A helical protein surface poses a problem of both shape and chemistry: a binder has to fit against its greasy side chains while accommodating the charged ones scattered among them. The target here is the exodeoxyribonuclease 7 small subunit from Bacillota, and its partner is an 84-residue minibinder. Every structure and binding outcome below comes from computation, and none from measurement.

Target sequence: MAAKQLKFQEAMKRLDEIVALLNNNELELEEAMSLFEEGLKLSAQCEKQLKKFETKMDQLMEVNQDVDE

Starting binder: MSKKESKDLPEVVEILREVIEIFEKLVAIRDGKDVDPEKTIKEAEDLIKRLDKAIKNQKKNKKLLKILKQLVKAIPNLVKKKIS

A model of the two together, with the target as the first chain:
Amino acid sequence: MAAKQLKFQEAMKRLDEIVALLNNNELELEEAMSLFEEGLKLSAQCEKQLKKFETKMDQLMEVNQDVDE
Amino acid sequence: MSKKESKDLPEVVEILREVIEIFEKLVAIRDGKDVDPEKTIKEAEDLIKRLDKAIKNQKKNKKLLKILKQLVKAIPNLVKKKIS
């Protein structure tokens, strides 16, 4: 988590802002594509954070299989 | 290990990959490469339909999927901006 610069909630808020800007349809093409690229990077960050959480849950389930309690 | 829980995140990952691929096609169209703009728009529209289904099925990832849907909805407009 320290490797990500934005917390999950902040990333989601920025994504909402990006979506609103893109839907406005008043941006120049290069600005819109730059915002889209930022949105994809933030979405990938959010996906990685969700994947880390799911992986941690799987590791906790493995504790019951082969770990001395 | 319910099938429901194990499918939520892999579906998000698959959809994110498809969004990236369509964006790469948009970049190629911007650069004047031989990428069919109408096919790219149809791929985005199909992905939006898939996103609608995924949003209904997801419990944890709804917000991310809704954002991905809105990003994909921008793609047809961006393609049209470039080719018009």
């Amino acid at each position: 988590m320290a490797a990500k610069q934005l917390k999950f909630q902040e990333a989601m808020k920025r994504l909402d802002e990006i979506v609103a800007l893109l839907n406005n349809n008043e941006l120049e093409l290069e600005e819109a594509m730059s915002l889209f690229e930022e949105g994809l990077k933030l979405s990938a960050q959010c996906e990685k954070q969700l994947k880390k959480f799911e992986t941690k849950m799987d590791q906790l389930m493995e504790v019951n299989q082969d770990v001395d309690e | 290990m319910s099938k429901k829980e194990s499918k939520d995140l892999p579906e998000v990952v698959e959809i994110l990959r498809e969004v990236i691929e369509i964006f790469e096609k948009l970049v190629a169209i911007r650069d004047g490469k031989d990428v069919d703009p109408e096919k790219t728009i149809k791929e985005a529209e199909d992905l939006i339909k898939r996103l609608d289904k995924a949003i209904k099925n997801q419990k944890k990832n709804k917000k991310l999927l809704k954002i991905l849907k809105q990003l994909v909805k921008a793609i047809p407009n961006l393609v049209k901006k470039k080719i018009s």

Each trial mutates the best binder so far, called the parent, and is compared with it. The first parent is the starting binder, which the model cannot place reliably on the target.

Trial 1. What does L71→S, in binder helix 3, do?

Prediction: The variant ranks lower and is set aside. Neither it nor the parent has a dependable pose, so contacts cannot explain the loss. One possibility is that small, polar serine removes hydrophobic bulk that this position needs.

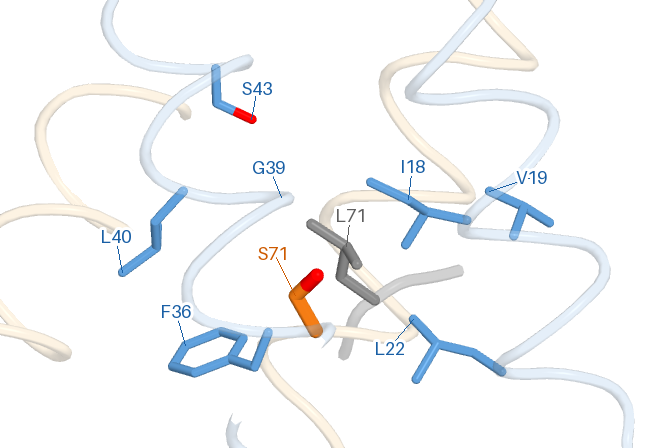
Binder mutation L71→S, with the old side chain gray, the new one orange, and target residues including V19, L22 and F36 blue. In every panel, a dashed line is a polar contact in that particular model; some don't hold up in repeat predictions, and the text doesn't count them.

Trial 2. How does V19→L, in binder helix 1, compare?

Prediction: Computed binding is about the same, and the parent stays. The longer leucine is modelled against target F36 and L40, but this hydrophobic contact brings no evident advantage.

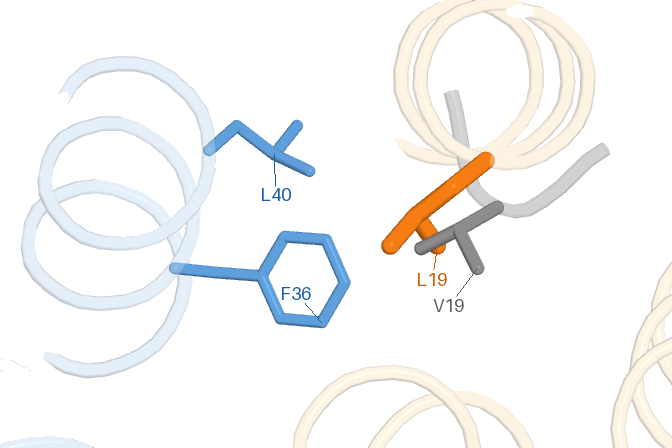
Binder mutation V19→L with target F36 and L40.

Trial 3. What if the binder takes an aromatic ring, with L71→F?

Prediction: The rank holds level, so leucine remains. The placement is uncertain before and after. Phenylalanine is tolerated where serine is not, which suggests a preference for a hydrophobic side chain.

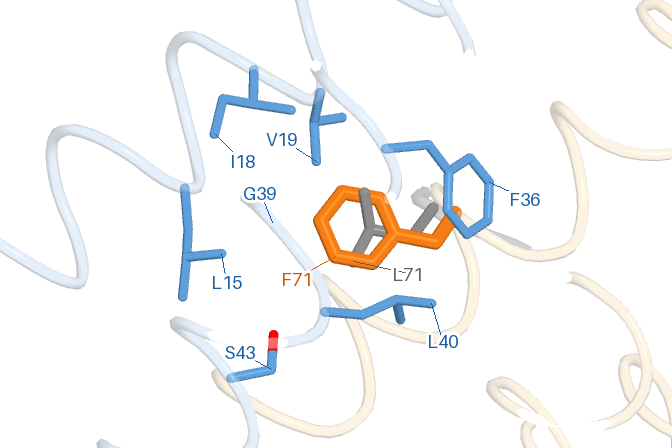
Binder mutation L71→F with target residues including L15, V19, F36 and L40.

Trial 4. Does A74→T, in binder helix 3, make a difference?

Prediction: Binding is essentially unchanged in the model, and the mutation is not kept. Threonine adds a methyl and a hydroxyl group and rests against target L22, without apparent benefit.

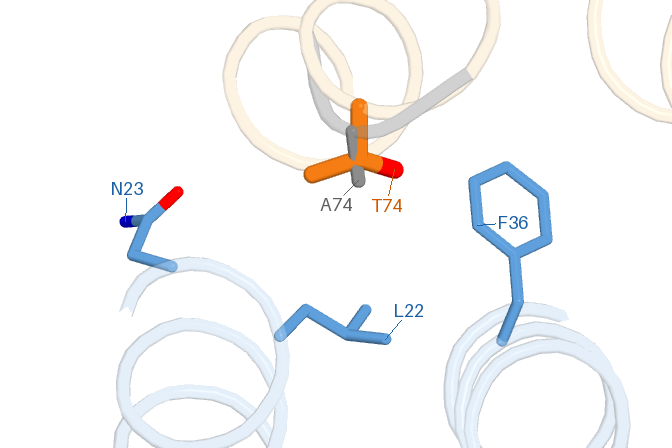
Binder mutation A74→T with target L22, N23 and F36.

Trial 5. What follows from I20→K in binder helix 1?

Prediction: The variant ranks alongside the parent, which stays. A branched hydrocarbon becomes a flexible, positively charged side chain, but neither design docks convincingly enough to interpret its contacts.

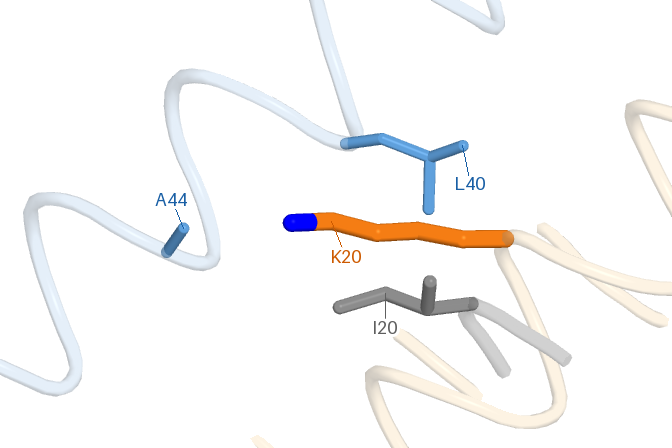
Binder mutation I20→K with target L40 and A44.

Trial 6. What does F23→G, in binder helix 1, do?

Prediction: The design ranks far higher and becomes the parent. The binder now has a credible pose, in which its G23 only grazes target F36 and L40.

Glycine has no side chain and usually destabilizes a helix, so the gain is unlikely to come from anything it adds. More plausibly, the phenylalanine ring competes for space with these bulky target residues, and removing it lets the surrounding binder side chains settle into place. This is an inference, since there is no trustworthy earlier pose in which to see a clash.

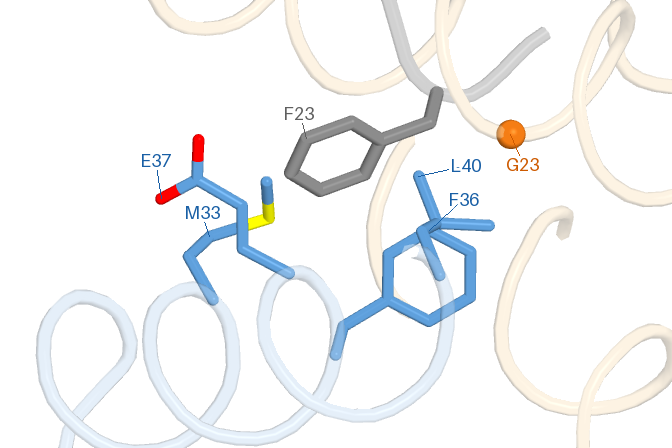
Binder mutation F23→G with target M33, F36, E37 and L40.

Trial 7. With G23 in the binder, how does I20→L fare?

Prediction: Modelled affinity holds steady, and isoleucine stays. Binder I20 lies against target S43, A44 and E47. Leucine keeps the first two and trades E47 for L40, so moving the side chain's branch point shifts the contact at no apparent cost.

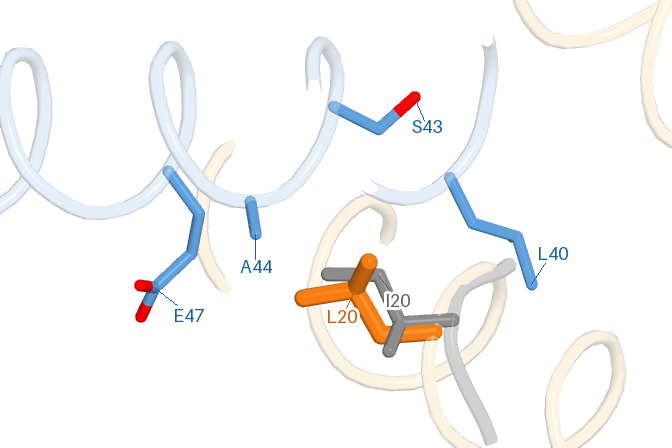
Binder mutation I20→L with target L40, S43, A44 and E47.

Trial 8. What comes of R30→K in binder helix 1?

Prediction: The variant is about as likely to bind, by the model, and is not carried forward. Both arginine and lysine lean on target M33 and form a salt bridge with target E37. Each offers a hydrocarbon stem with a positive tip, which probably makes them interchangeable here.

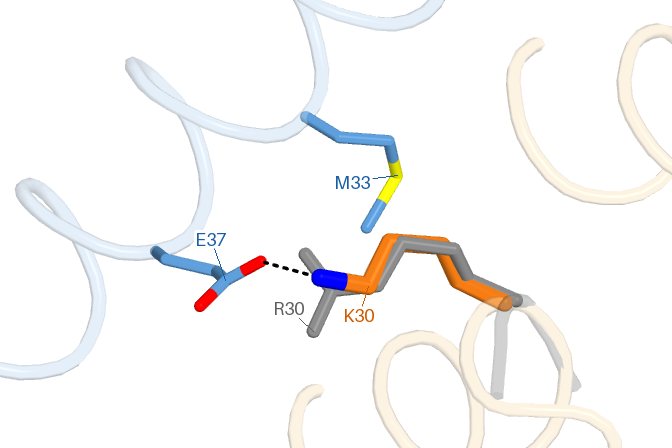
Binder mutation R30→K with target M33 and E37.

Trial 9. How does the binder respond to I20→T?

Prediction: Computed binding stays level, and so the parent is retained. The smaller, more polar threonine only brushes target L40, S43, A44 and E47, while binder L71 picks up target G39. The closer packing of isoleucine appears dispensable.

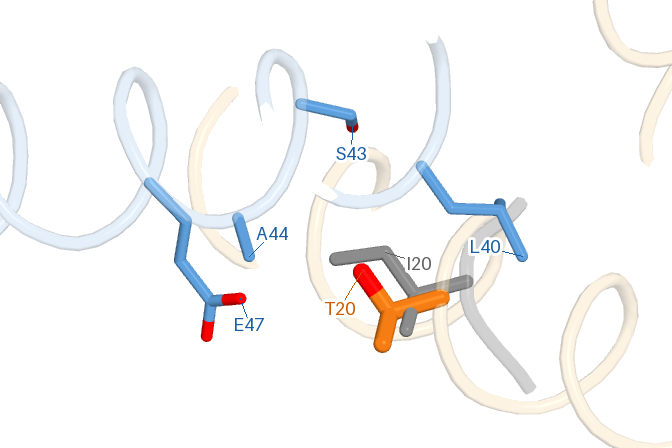
Binder mutation I20→T with target L40, S43, A44 and E47.

Trial 10. What happens with L26→K in binder helix 1?

Prediction: Predicted affinity falls sharply, and leucine stays. Binder L26 sits against target M33 and F36, and lysine reaches the same residues. Binder L71 again gains target G39.

The partners at the mutated position are unchanged, so the likely cause is chemistry. Methionine and phenylalanine make a nonpolar patch that suits leucine. Lysine brings a charge that is costly to remove from water, and it finds no salt bridge in return.

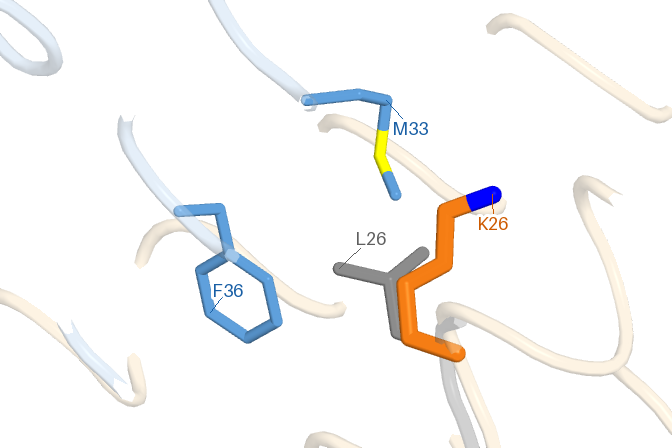
Binder mutation L26→K with target M33 and F36.

Trial 11. What is the effect of V27→I/I67→L, in binder helices 1 and 3?

Prediction: There is no real change in rank, and the pair is not adopted. Binder residue 27 meets target E37 as either valine or isoleucine. At binder position 67, leucine keeps target L15 and D16 and exchanges V19 for M12, while binder L71 adds target G39. Both substitutions preserve hydrophobic character, which fits the neutral result.

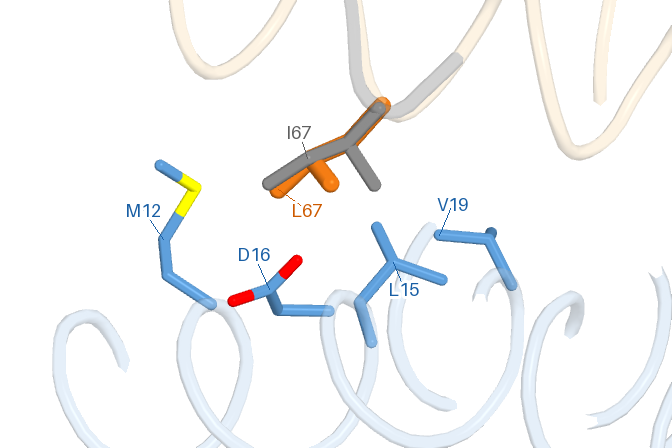
Binder mutation I67→L with target M12, L15, D16 and V19.

Trial 12. Where does R17→Y/L64→I, in binder helices 1 and 3, rank?

Prediction: It is roughly even with the parent, which stays. Binder R17 forms a salt bridge with target E47 but also lies near the positive target K51. Tyrosine gives up both the attraction and the repulsion, which may offset each other, and makes only glancing contact with E47.

Binder I64 keeps the leucine's contact with target M12 and adds F8. Elsewhere, binder K81 gains a hydrogen bond to target N25, and binder V27 loses touch with target E37.

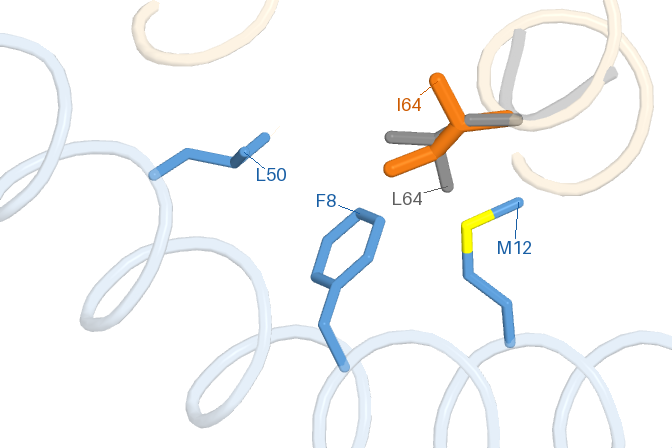
Binder mutation L64→I with target F8, M12 and L50.

Trial 13. What is the effect of P10→K/V27→I, both in binder helix 1?

Prediction: Computed binding goes up, and both mutations join G23 in the parent. Binder K10 retains proline's contact with target E54 and adds a salt bridge to target D58. Binder I27 rests on target E37, as valine does, and binder K81 gains a hydrogen bond to target N25.

Lysine complements this acidic stretch of the target and, unlike proline, has a backbone NH available for hydrogen bonding. That is a plausible source of the gain, especially as V27→I is part of a neutral pair in trial 11. Neither mutation is tested alone, however, so the credit belongs to the pair.

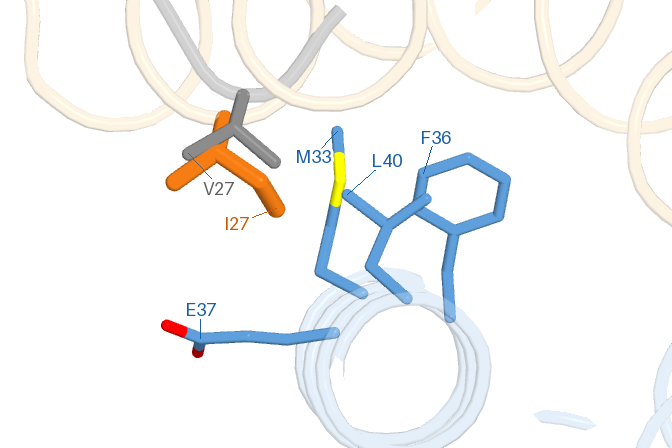
Binder mutation V27→I with target M33, F36, E37 and L40.

Trial 14. How does L9→W/K63→M, in binder helices 1 and 3, fare?

Prediction: The variant is less likely to bind, by the model, and is dropped. Binder L9 fits against target L50, F53 and E54, whereas tryptophan keeps L50 and F53 but loses E54. Binder residue 63 touches target M12 as either lysine or methionine, and binder K81 adds a contact with target L29.

The broad indole ring may fit less well than leucine, or the loss of lysine's charge may matter. This trial cannot separate the two.

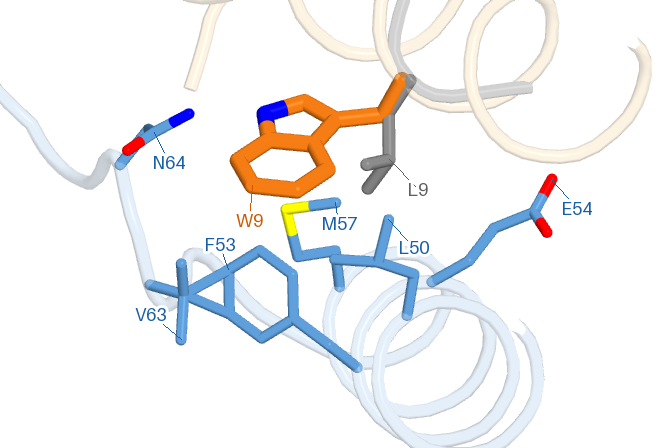
Binder mutation L9→W with target residues including L50, F53, E54 and M57.

Trial 15. What does L64→F/K82→L, both in binder helix 3, do?

Prediction: Predicted binding is effectively unchanged, and the parent stands. Binder F64 extends from target M12 to F8 and C46, and binder L82 extends from target L29 to M33. Meanwhile, binder K81 gains contact with target L29 and loses its hydrogen bond to N25. Wider hydrophobic contact does not necessarily raise a design's rank.

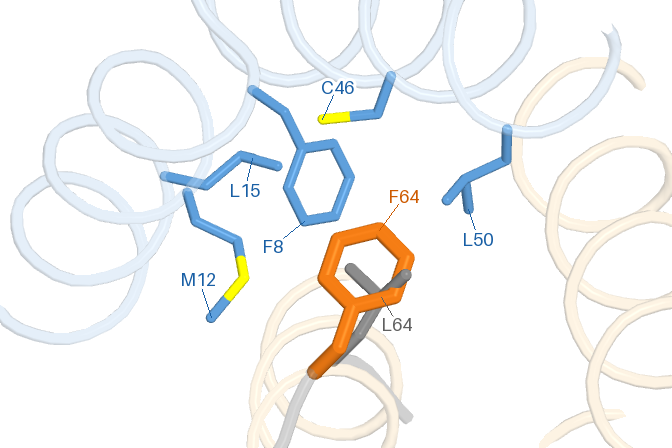
Binder mutation L64→F with target residues including F8, M12 and C46.

Trial 16. How does I20→T behave now that the binder carries K10 and I27?

Prediction: Once more it ranks about the same, and isoleucine remains. Firm contact with target S43, A44 and E47 gives way to a light touch on L40, A44 and E47. The same result in two parents strengthens the case that this position is permissive.

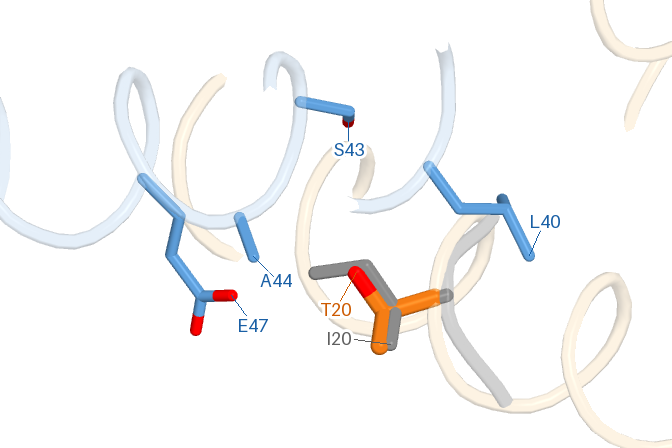
Binder mutation I20→T with target L40, S43, A44 and E47.

Trial 17. What does L71→F do in the current parent?

Prediction: Expected affinity neither rises nor falls appreciably, so leucine is kept. Binder L71 contacts target V19 and F36, and the ring also reaches L15, L22, G39 and L40. Elsewhere, binder R17 gains packing against target E47, but binder I67 loses target V19 and binder K81 loses its hydrogen bond to target N25. The gains and losses may cancel, or leucine may already supply enough hydrophobic bulk.

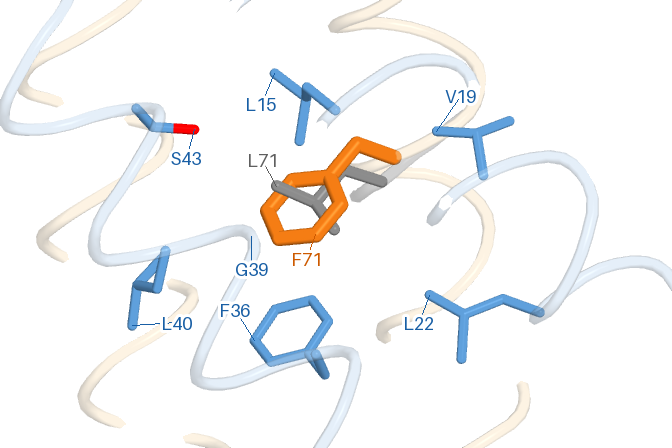
Binder mutation L71→F with target residues including L15, V19, L22, F36 and L40.

The best design overall comes from trial 13 and carries P10→K/F23→G/V27→I. It ranks far higher than the start, and its interface is predicted with confidence.

Final binder: MSKKESKDLKEVVEILREVIEIGEKLIAIRDGKDVDPEKTIKEAEDLIKRLDKAIKNQKKNKKLLKILKQLVKAIPNLVKKKIS

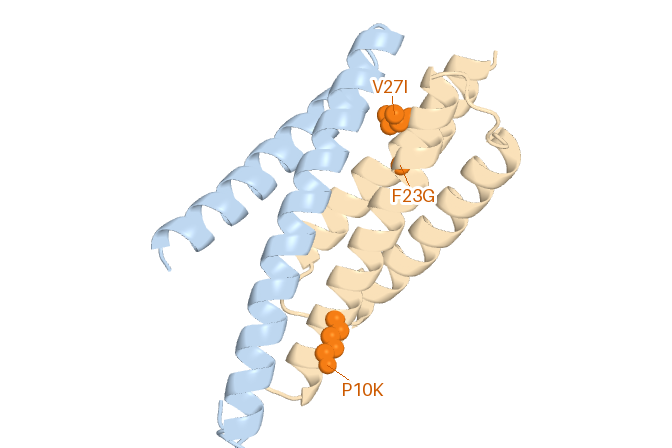
The whole final complex, with the target pale blue, the binder pale orange, and the side chains that differ from the start as orange spheres.

The predictions favor a binder that lays two helices along this target and leaves room beside target F36 and L40. At binder position 23, glycine is strongly preferred to phenylalanine, though other small residues are untested. Nonpolar side chains cover the nearby surface: binder L26 and L78 meet target M33 and F36, and binder L71 and I75 also meet F36. Position 71 accepts either leucine or phenylalanine. Further hydrophobic contacts join binder L9 and V13 to target L50, binder L64 to target M12, and binder I67 to target L15 and V19.

Positive side chains suit positions that face target acids. Arginine or lysine at binder position 30 pairs with target E37, and binder K10, favored together with I27, pairs with target D58. Binder position 20 is forgiving, taking isoleucine, leucine or threonine, and larger hydrophobic groups at positions 64 and 71 show no predicted advantage in the variants tried.

The predictions argue against a bulky ring at binder position 23, a charged lysine at 26, a small polar serine at 71, and the combination of tryptophan at 9 with methionine at 63.